Client: The target is the minor capsid protein from Enterococcus, possibly a single domain of it.

Target sequence: MRQTLPPKKYFPHDISYRKKTSKGSRGNSEFGEGILIENVRFDLSFKFNNTDVNSTEESPNALVSILKKYSSPLPFFDLGDQIEFQNQNYIVVAVIPLILDNADPFGFELEVV

Starting minibinder: MSRREKIEALLADYKKEIKELKERFVRRGLSERQALRLARFFVRFRAIEFLHRVYRVARSEVVRLFREVQ

Predicted complex (target, then binder):
Amino acid sequence: MRQTLPPKKYFPHDISYRKKTSKGSRGNSEFGEGILIENVRFDLSFKFNNTDVNSTEESPNALVSILKKYSSPLPFFDLGDQIEFQNQNYIVVAVIPLILDNADPFGFELEVV
Amino acid sequence: MSRREKIEALLADYKKEIKELKERFVRRGLSERQALRLARFFVRFRAIEFLHRVYRVARSEVVRLFREVQ
Repeated sequence: MRQTLPPKKYFPHDISYRKKTSKGSRGNSEFGEGILIENVRFDLSFKFNNTDVNSTEESPNALVSILKKYSSPLPFFDLGDQIEFQNQNYIVVAVIPLILDNADPFGFELEVV
Repeated sequence: MSRREKIEALLADYKKEIKELKERFVRRGLSERQALRLARFFVRFRAIEFLHRVYRVARSEVVRLFREVQ
């Protein structure tokens, strides 16, 4: 069975992607220059787990869907990298390659917080 | 059938479709985890279009309903 890719119109969003530049230094992360990645899909969702209500922290969880057919060329995605969308910053906490017909992924899902 | 009941029935159908598609991907050699993720990816996009257009379900709500179990 062959699956048809979702049409390009479902990937209307643009993001800025920044590589984390510091490795295990102080508790603060530093990021490089933003790379524009066009034609992705950014979907906010409710948090996957309840956050501790005793803290004032609130981090929306989001899912970024990226297809190589629509967004090229792509940077290497790594945990701890930063995504900016609509003036909000998110940190990559999972990189899931989408693989079906061959070993080369046709796209990626990024979970961000 | 009420609008809510129709939406719930469709969600049940989509969840069944995810399970069936995952099993097909496992038979093609994907791990259980990879197969489930891929099945959710394909079904979620079809579900987003239909539920949003026909029943006015917010797209973010569809994503939430198909959340990952890993």

Consultant: All structures and binding outcomes here are computed predictions, not measurements.

Client: Trial 1 makes the binder substitutions R53E and V63A. What happens?

Consultant: The prediction is essentially unchanged. On helix 2, R53 has no stable partner, whereas E53 forms a salt bridge with target K9. On helix 3, the smaller A63 gives up most of valine's packing against target D43. Gain and loss may cancel. The starting design remains the reference, the running best against which each trial is compared.

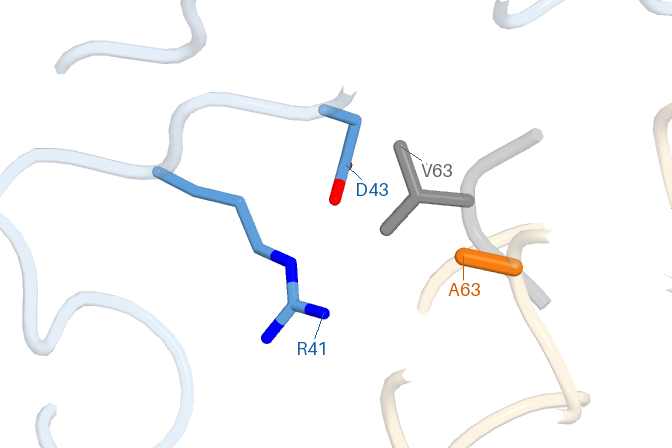
V63A near target R41 and D43, with the old side chain gray, the new one orange and target residues blue. These views use one predicted model apiece and draw its polar contacts as dashes; the discussion ignores those that don't recur across predictions.

Client: What about L21N, R24W and V63S in trial 2?

Consultant: They come out about level. On helix 1, N21 lies against target M1 instead of Q3, while the broad W24 ring covers both. The S63 hydroxyl adds a hydrogen bond to target D43. The binder also shifts, and its R37 loses a salt bridge to target E109, so this looks like an exchange of contacts. Nothing is kept.

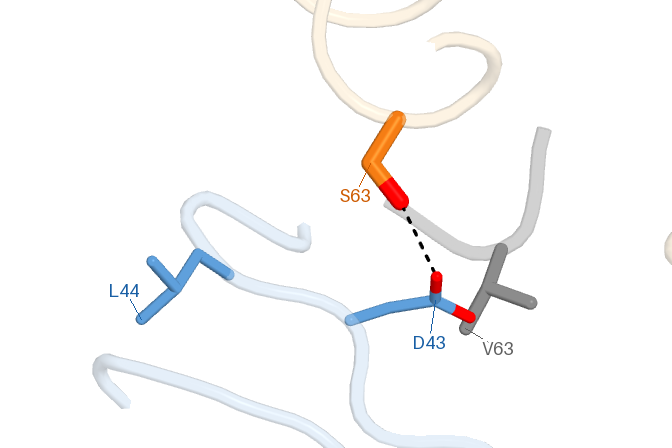
V63S with target D43 and L44, the old binder overlaid on the new pose.

Client: Trial 3 pairs L21F with R64Y.

Consultant: The predicted effect is neutral. Despite its size, F21 only grazes target Q3, which leucine packs against. On helix 3, Y64 rests on target L44 instead of F46 as the binder repositions. The extra rings bring no evident advantage, and the reference stands.

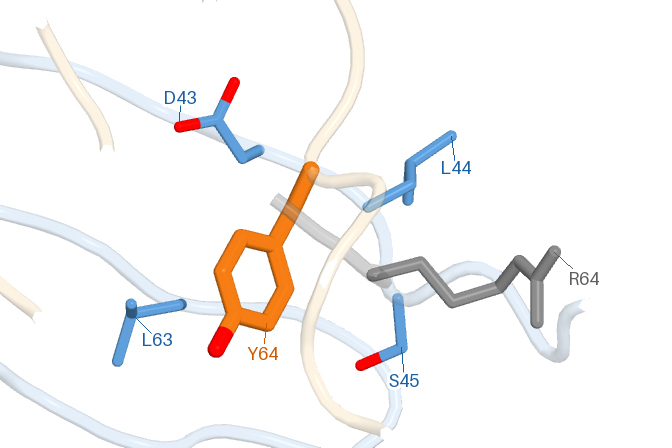
R64Y beside target D43, L44, S45 and L63, the old binder overlaid on the new pose.

Client: How do R28Y and F41A fare in trial 4?

Consultant: They are expected to hurt badly and are dropped. The variant cannot be placed reliably on the target, so only the old contacts offer clues. In the reference, R28 on helix 1 hydrogen-bonds to the backbone of target M1, and F41 on helix 2 sits against target P6, L67 and L98. Alanine probably leaves that hydrophobic patch uncovered, though either substitution could contribute.

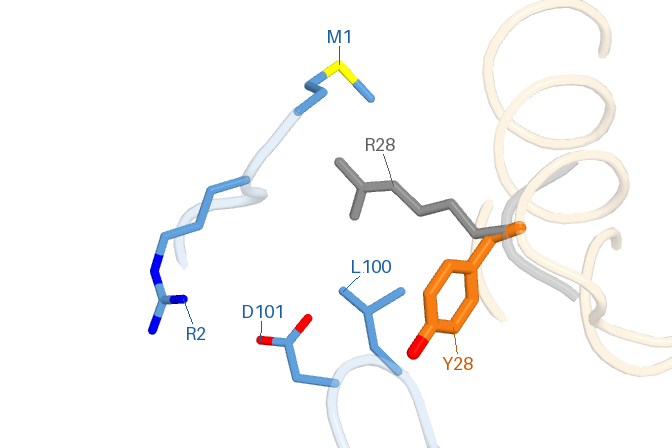
R28Y near target M1, R2, L100 and D101, the variant overlaid on the earlier pose.

Client: And R28K with V63A in trial 5?

Consultant: The modelled interface is about as good as before. K28 trades the bond to target M1 for a salt bridge with target D101, suggesting that a positive side chain can use either partner. A63 again only brushes target D43. Neither is carried forward.

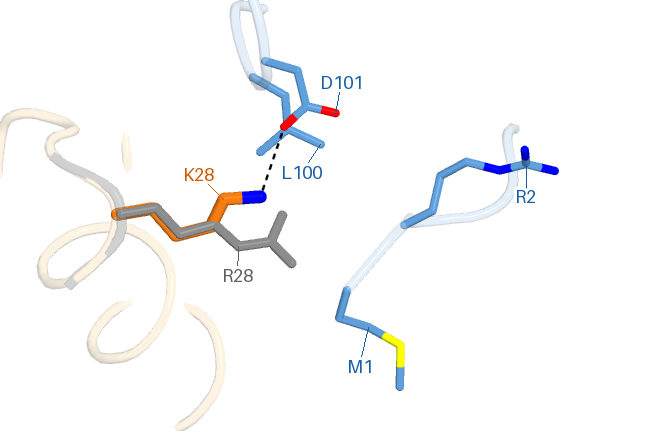
R28K with target M1, R2, L100 and D101.

Client: Trial 6 combines L38T, R67S and V69A.

Consultant: This ties with the reference in the prediction and is set aside. L38 on helix 2 packs against target L98, L100 and F106. Threonine retains the F106 contact and hydrogen-bonds to the backbone of target I99, perhaps making up for the lost packing. Near the end of helix 3, two previously unengaged positions reach the target: S67 meets its F46 and K47, and A69 skims its N49.

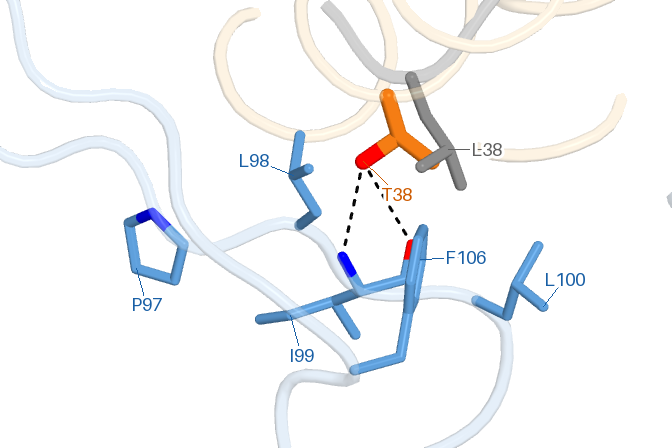
L38T among target P97, L98, I99, L100 and F106.

Client: What do F42H, E49Q and E68R do in trial 7?

Consultant: Their predicted effect is strongly negative, and no dependable binding arrangement emerges. On the reference's helix 2, F42 contacts target Q3 and F106, and E49 hydrogen-bonds to target Y10. E68 on helix 3 has no regular partner. A more polar ring at 42 may suit target F106 poorly, but the three substitutions cannot be separated. All are discarded.

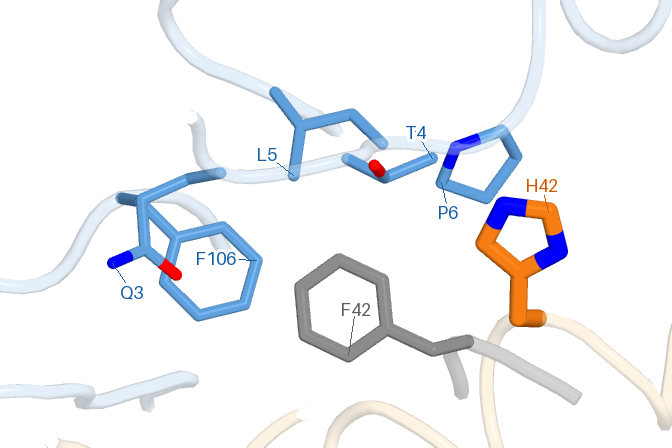
F42H beside target Q3, T4, L5, P6 and F106.

Client: Trial 8 brings L30W, F42S and F45L.

Consultant: This variant falls far behind in the prediction, with its placement uncertain, so the reference stays. Binder L30, in a loop, only grazes target I99, but F45 on helix 2 lies against target P6, Y10, F11 and R41. Removing that ring along with F42 plausibly strips away central packing, although the bulky W30 could also interfere.

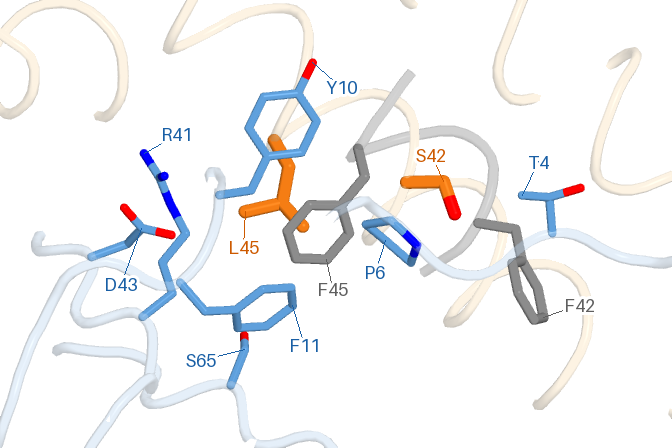
F45L and F42S with target residues including P6, Y10, F11 and R41.

Client: What about R28E and F41K in trial 9?

Consultant: The modelled interface deteriorates sharply, leaving no trustworthy pose, and both are rejected. In the reference arrangement, K41 would bring a charge to the target's hydrophobic P6, L67 and L98, while E28 would put an acid near target D101. Either mismatch could be responsible.

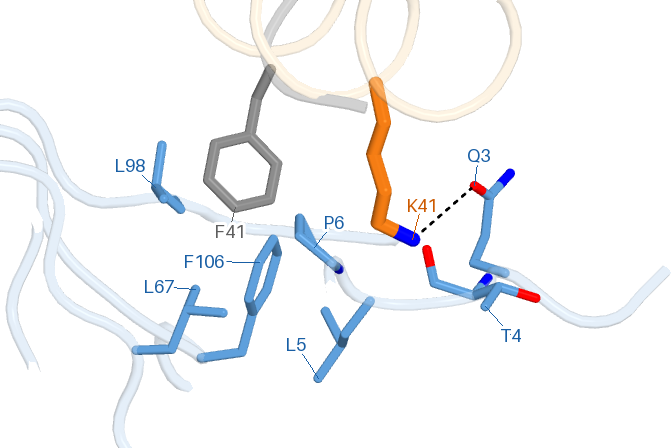
F41K with target residues including P6, L67, L98 and F106.

Client: Trial 10 puts L38T together with H52D.

Consultant: The pair is expected to help and gives the new reference. T38 again bonds to the backbone of target I99. Binder F41 gains contact with target F106, and binder F42 with target L5, although R37 loses its salt bridges to target E109 and E111. Position 52, on helix 2, has no persistent contact before or after. Since L38T also appears in neutral trial 6, the contacts do not settle why this combination does better.

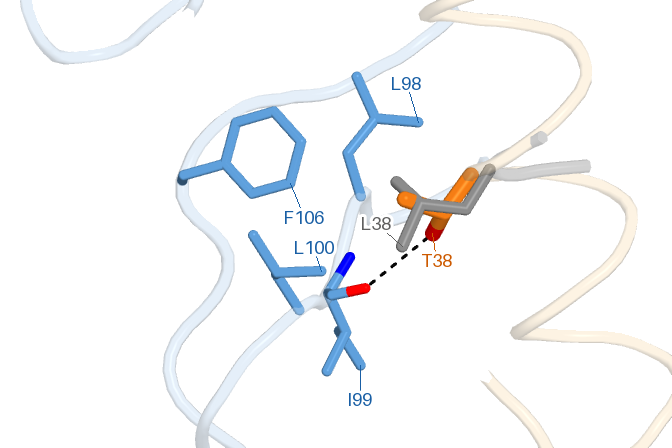
L38T beside target L98, I99, L100 and F106.

Client: On that background, trial 11 tests F41M, E49A and R67S.

Consultant: They come out behind in the prediction and are not kept. Methionine preserves much of the ring's packing but misses target L67. A49 still touches target Y10, while S67 gives up target K47 and only skims S45. Thinner packing across these sites may account for the decline.

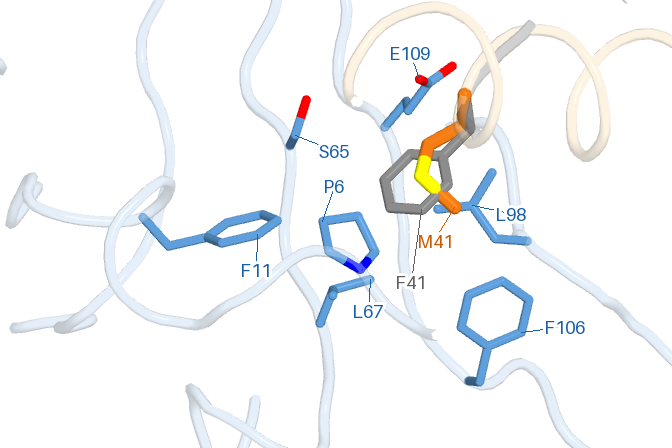
F41M amid target P6, F11, S65, L67, L98, F106 and E109.

Client: How about R44K and S60W in trial 12?

Consultant: The predicted effect is negative, so the reference holds. R44 on helix 2 forms a salt bridge with target E109. Lysine loses it and only brushes target D43, L63 and S65. On helix 3, W60 loses serine's faint contact with target L44 and S45. Charge alone may be insufficient at 44, where arginine offers longer reach and more hydrogen-bond donors.

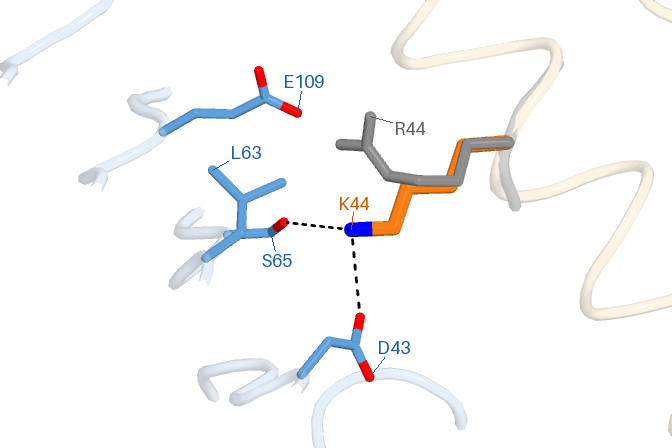
R44K with target D43, L63, S65 and E109.

Client: Trial 13 makes R59P and V63A.

Consultant: The modelled interface improves, and both enter the reference. On helix 3, R59 sits near target R41, positive against positive. Proline removes that pairing and packs against target Y10. A63 keeps contact with target D43 while releasing S45 and L63, and binder R37 recovers its bridges to target E109 and E111. Relieved repulsion is a plausible explanation, given that earlier combinations containing V63A are neutral, but R59P is not tested alone.

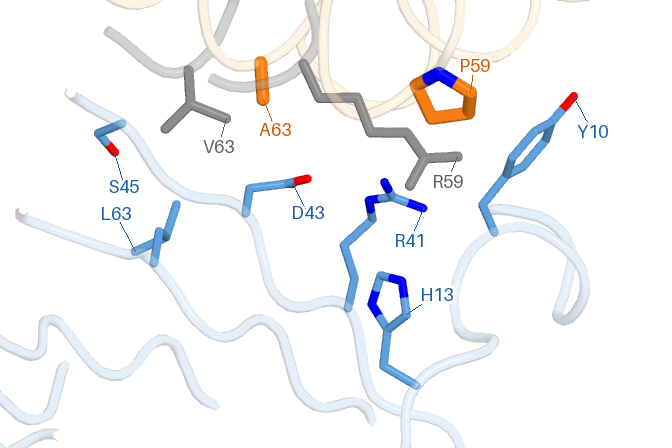
V63A and R59P with target Y10, H13, R41, D43, S45 and L63.

Client: What follows from K15V, R24E and R46K in trial 14?

Consultant: They come out ahead in the prediction and are carried forward. Position 15 on helix 1 makes no lasting contact either way. E24 loses arginine's packing on target M1, and K46 on helix 2 loses a hydrogen bond to target Q3. Binder F41 gains contact with target E109, but overall the contacts do not explain the improvement.

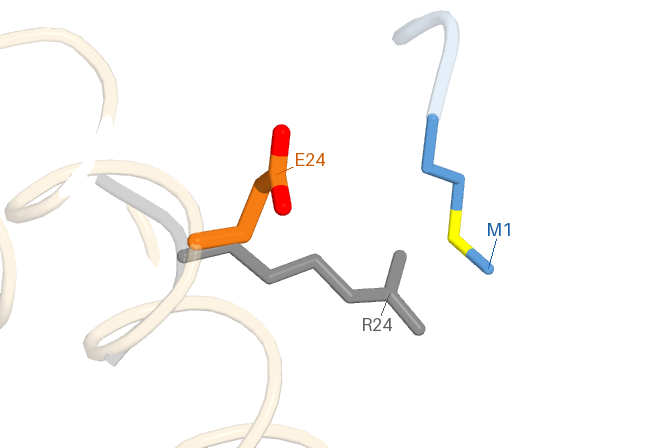
R24E and target M1.

Client: Trial 15 pairs F25Q with R53W.

Consultant: That is expected to hurt considerably, and neither is retained. F25 on helix 1 packs against target Q3 and L100. Glutamine keeps L100 and hydrogen-bonds to target D101, but leaves Q3. W53 loses a slight touch on target Y10, while binder E49 and P59 come away from target P7 and Y10, respectively. The new hydrogen bonds apparently cannot repay the lost packing.

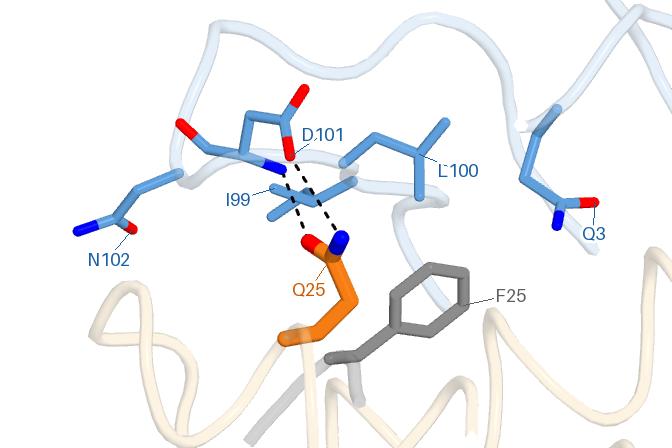
F25Q near target Q3, I99, L100, D101 and N102.

Client: And Q34Y with F41M in trial 16?

Consultant: The prediction shows no appreciable difference, leaving the reference in place. On helix 2, Y34 replaces a hydrogen bond to the backbone of target P97 with packing there, and still contacts target I99. M41 holds target P6, L98 and F106 but loses L67 and E109. A long hydrophobic side chain thus seems tolerable at 41 in this combination, so trial 11's decline need not come from methionine alone.

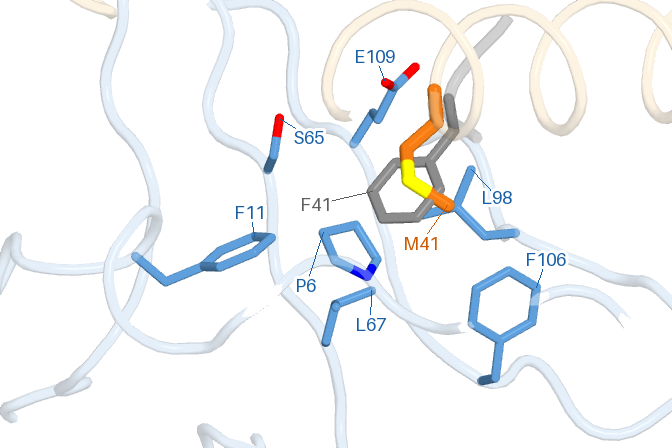
F41M with target residues including P6, L67, L98, F106 and E109.

Client: Trial 17 uses E24D and F41V.

Consultant: The predicted effect is large and negative, and both are dropped. D24 makes only a glancing contact with target M1, where E24 has no steady one. V41 retains target L98 and E109 but loses P6, L67 and F106. Valine is hydrophobic, yet probably too short to span the patch as phenylalanine or methionine can.

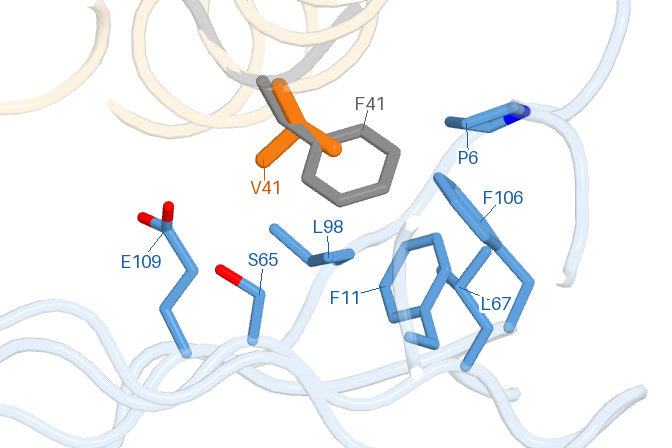
F41V amid target P6, F11, S65, L67, L98, F106 and E109.

Client: What about R33F, R67S and V69A in trial 18?

Consultant: These are expected to help, and they join the reference. On helix 2, R33 has no stable partner, whereas F33 packs against the hydrophobic target I96. S67 gives up most of arginine's packing but removes a positive charge beside target K47. Position 69 stays unengaged. Both the new ring contact and reduced repulsion may contribute.

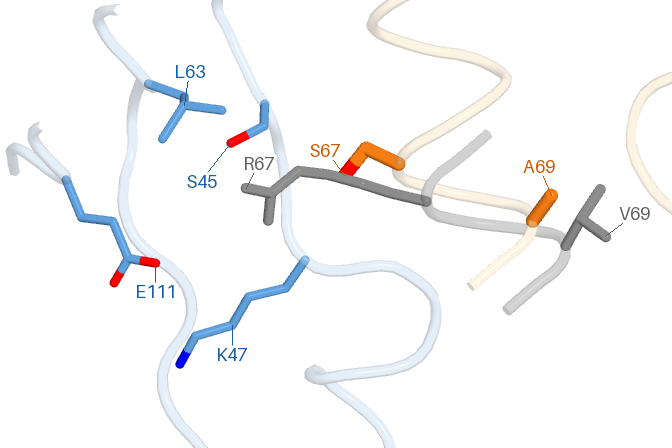
R67S and V69A with target S45, K47, L63 and E111.

Client: Which design is best overall?

Consultant: The one from trial 18, which is far ahead of the start in the prediction and has a confidently modelled interface. It carries K15V, R24E, R33F, L38T, R46K, H52D, R59P, V63A, R67S and V69A.

Final sequence: MSRREKIEALLADYVKEIKELKEEFVRRGLSEFQALRTARFFVRFKAIEFLDRVYRVAPSEVARLFSEAQ

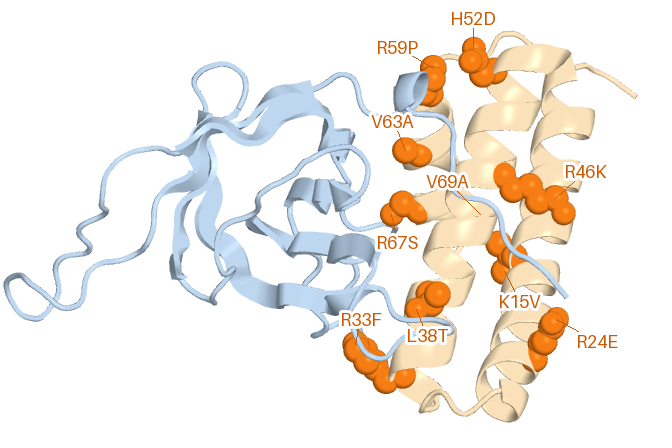
The whole final complex, with the target pale blue, the binder pale orange and side chains that differ from the start as orange spheres.

Client: So what does this target want from a binder?

Consultant: The predictions favor large hydrophobic side chains along helix 2. Binder F41 covers target P6, F11, L67, L98 and F106, with F42 reaching target Q3, L100 and F106, and F45 the area around target Y10. On helix 1, F25 extends the packing over target Q3 and L100.

Around that core, the favored design has arginines at 37 and 44 facing the target's acidic D43, E109 and E111. Its polar Q34 and T38 bond to the target backbone at P97 and I99, F33 covers target I96, and a positive residue at 28 pairs with target D101. Binder I48, E49, D52 and P59 gather around target Y10, while small side chains suffice at 63 and 67.

Because substitutions arrive in groups, advice on single positions is inference. Still, the predictions argue against short or charged residues at 41, smaller or polar replacements for the rings at 25, 42 and 45, lysine at 44, and a positive charge facing target R41. They favor preserving the aromatic core and matching charges around its edge.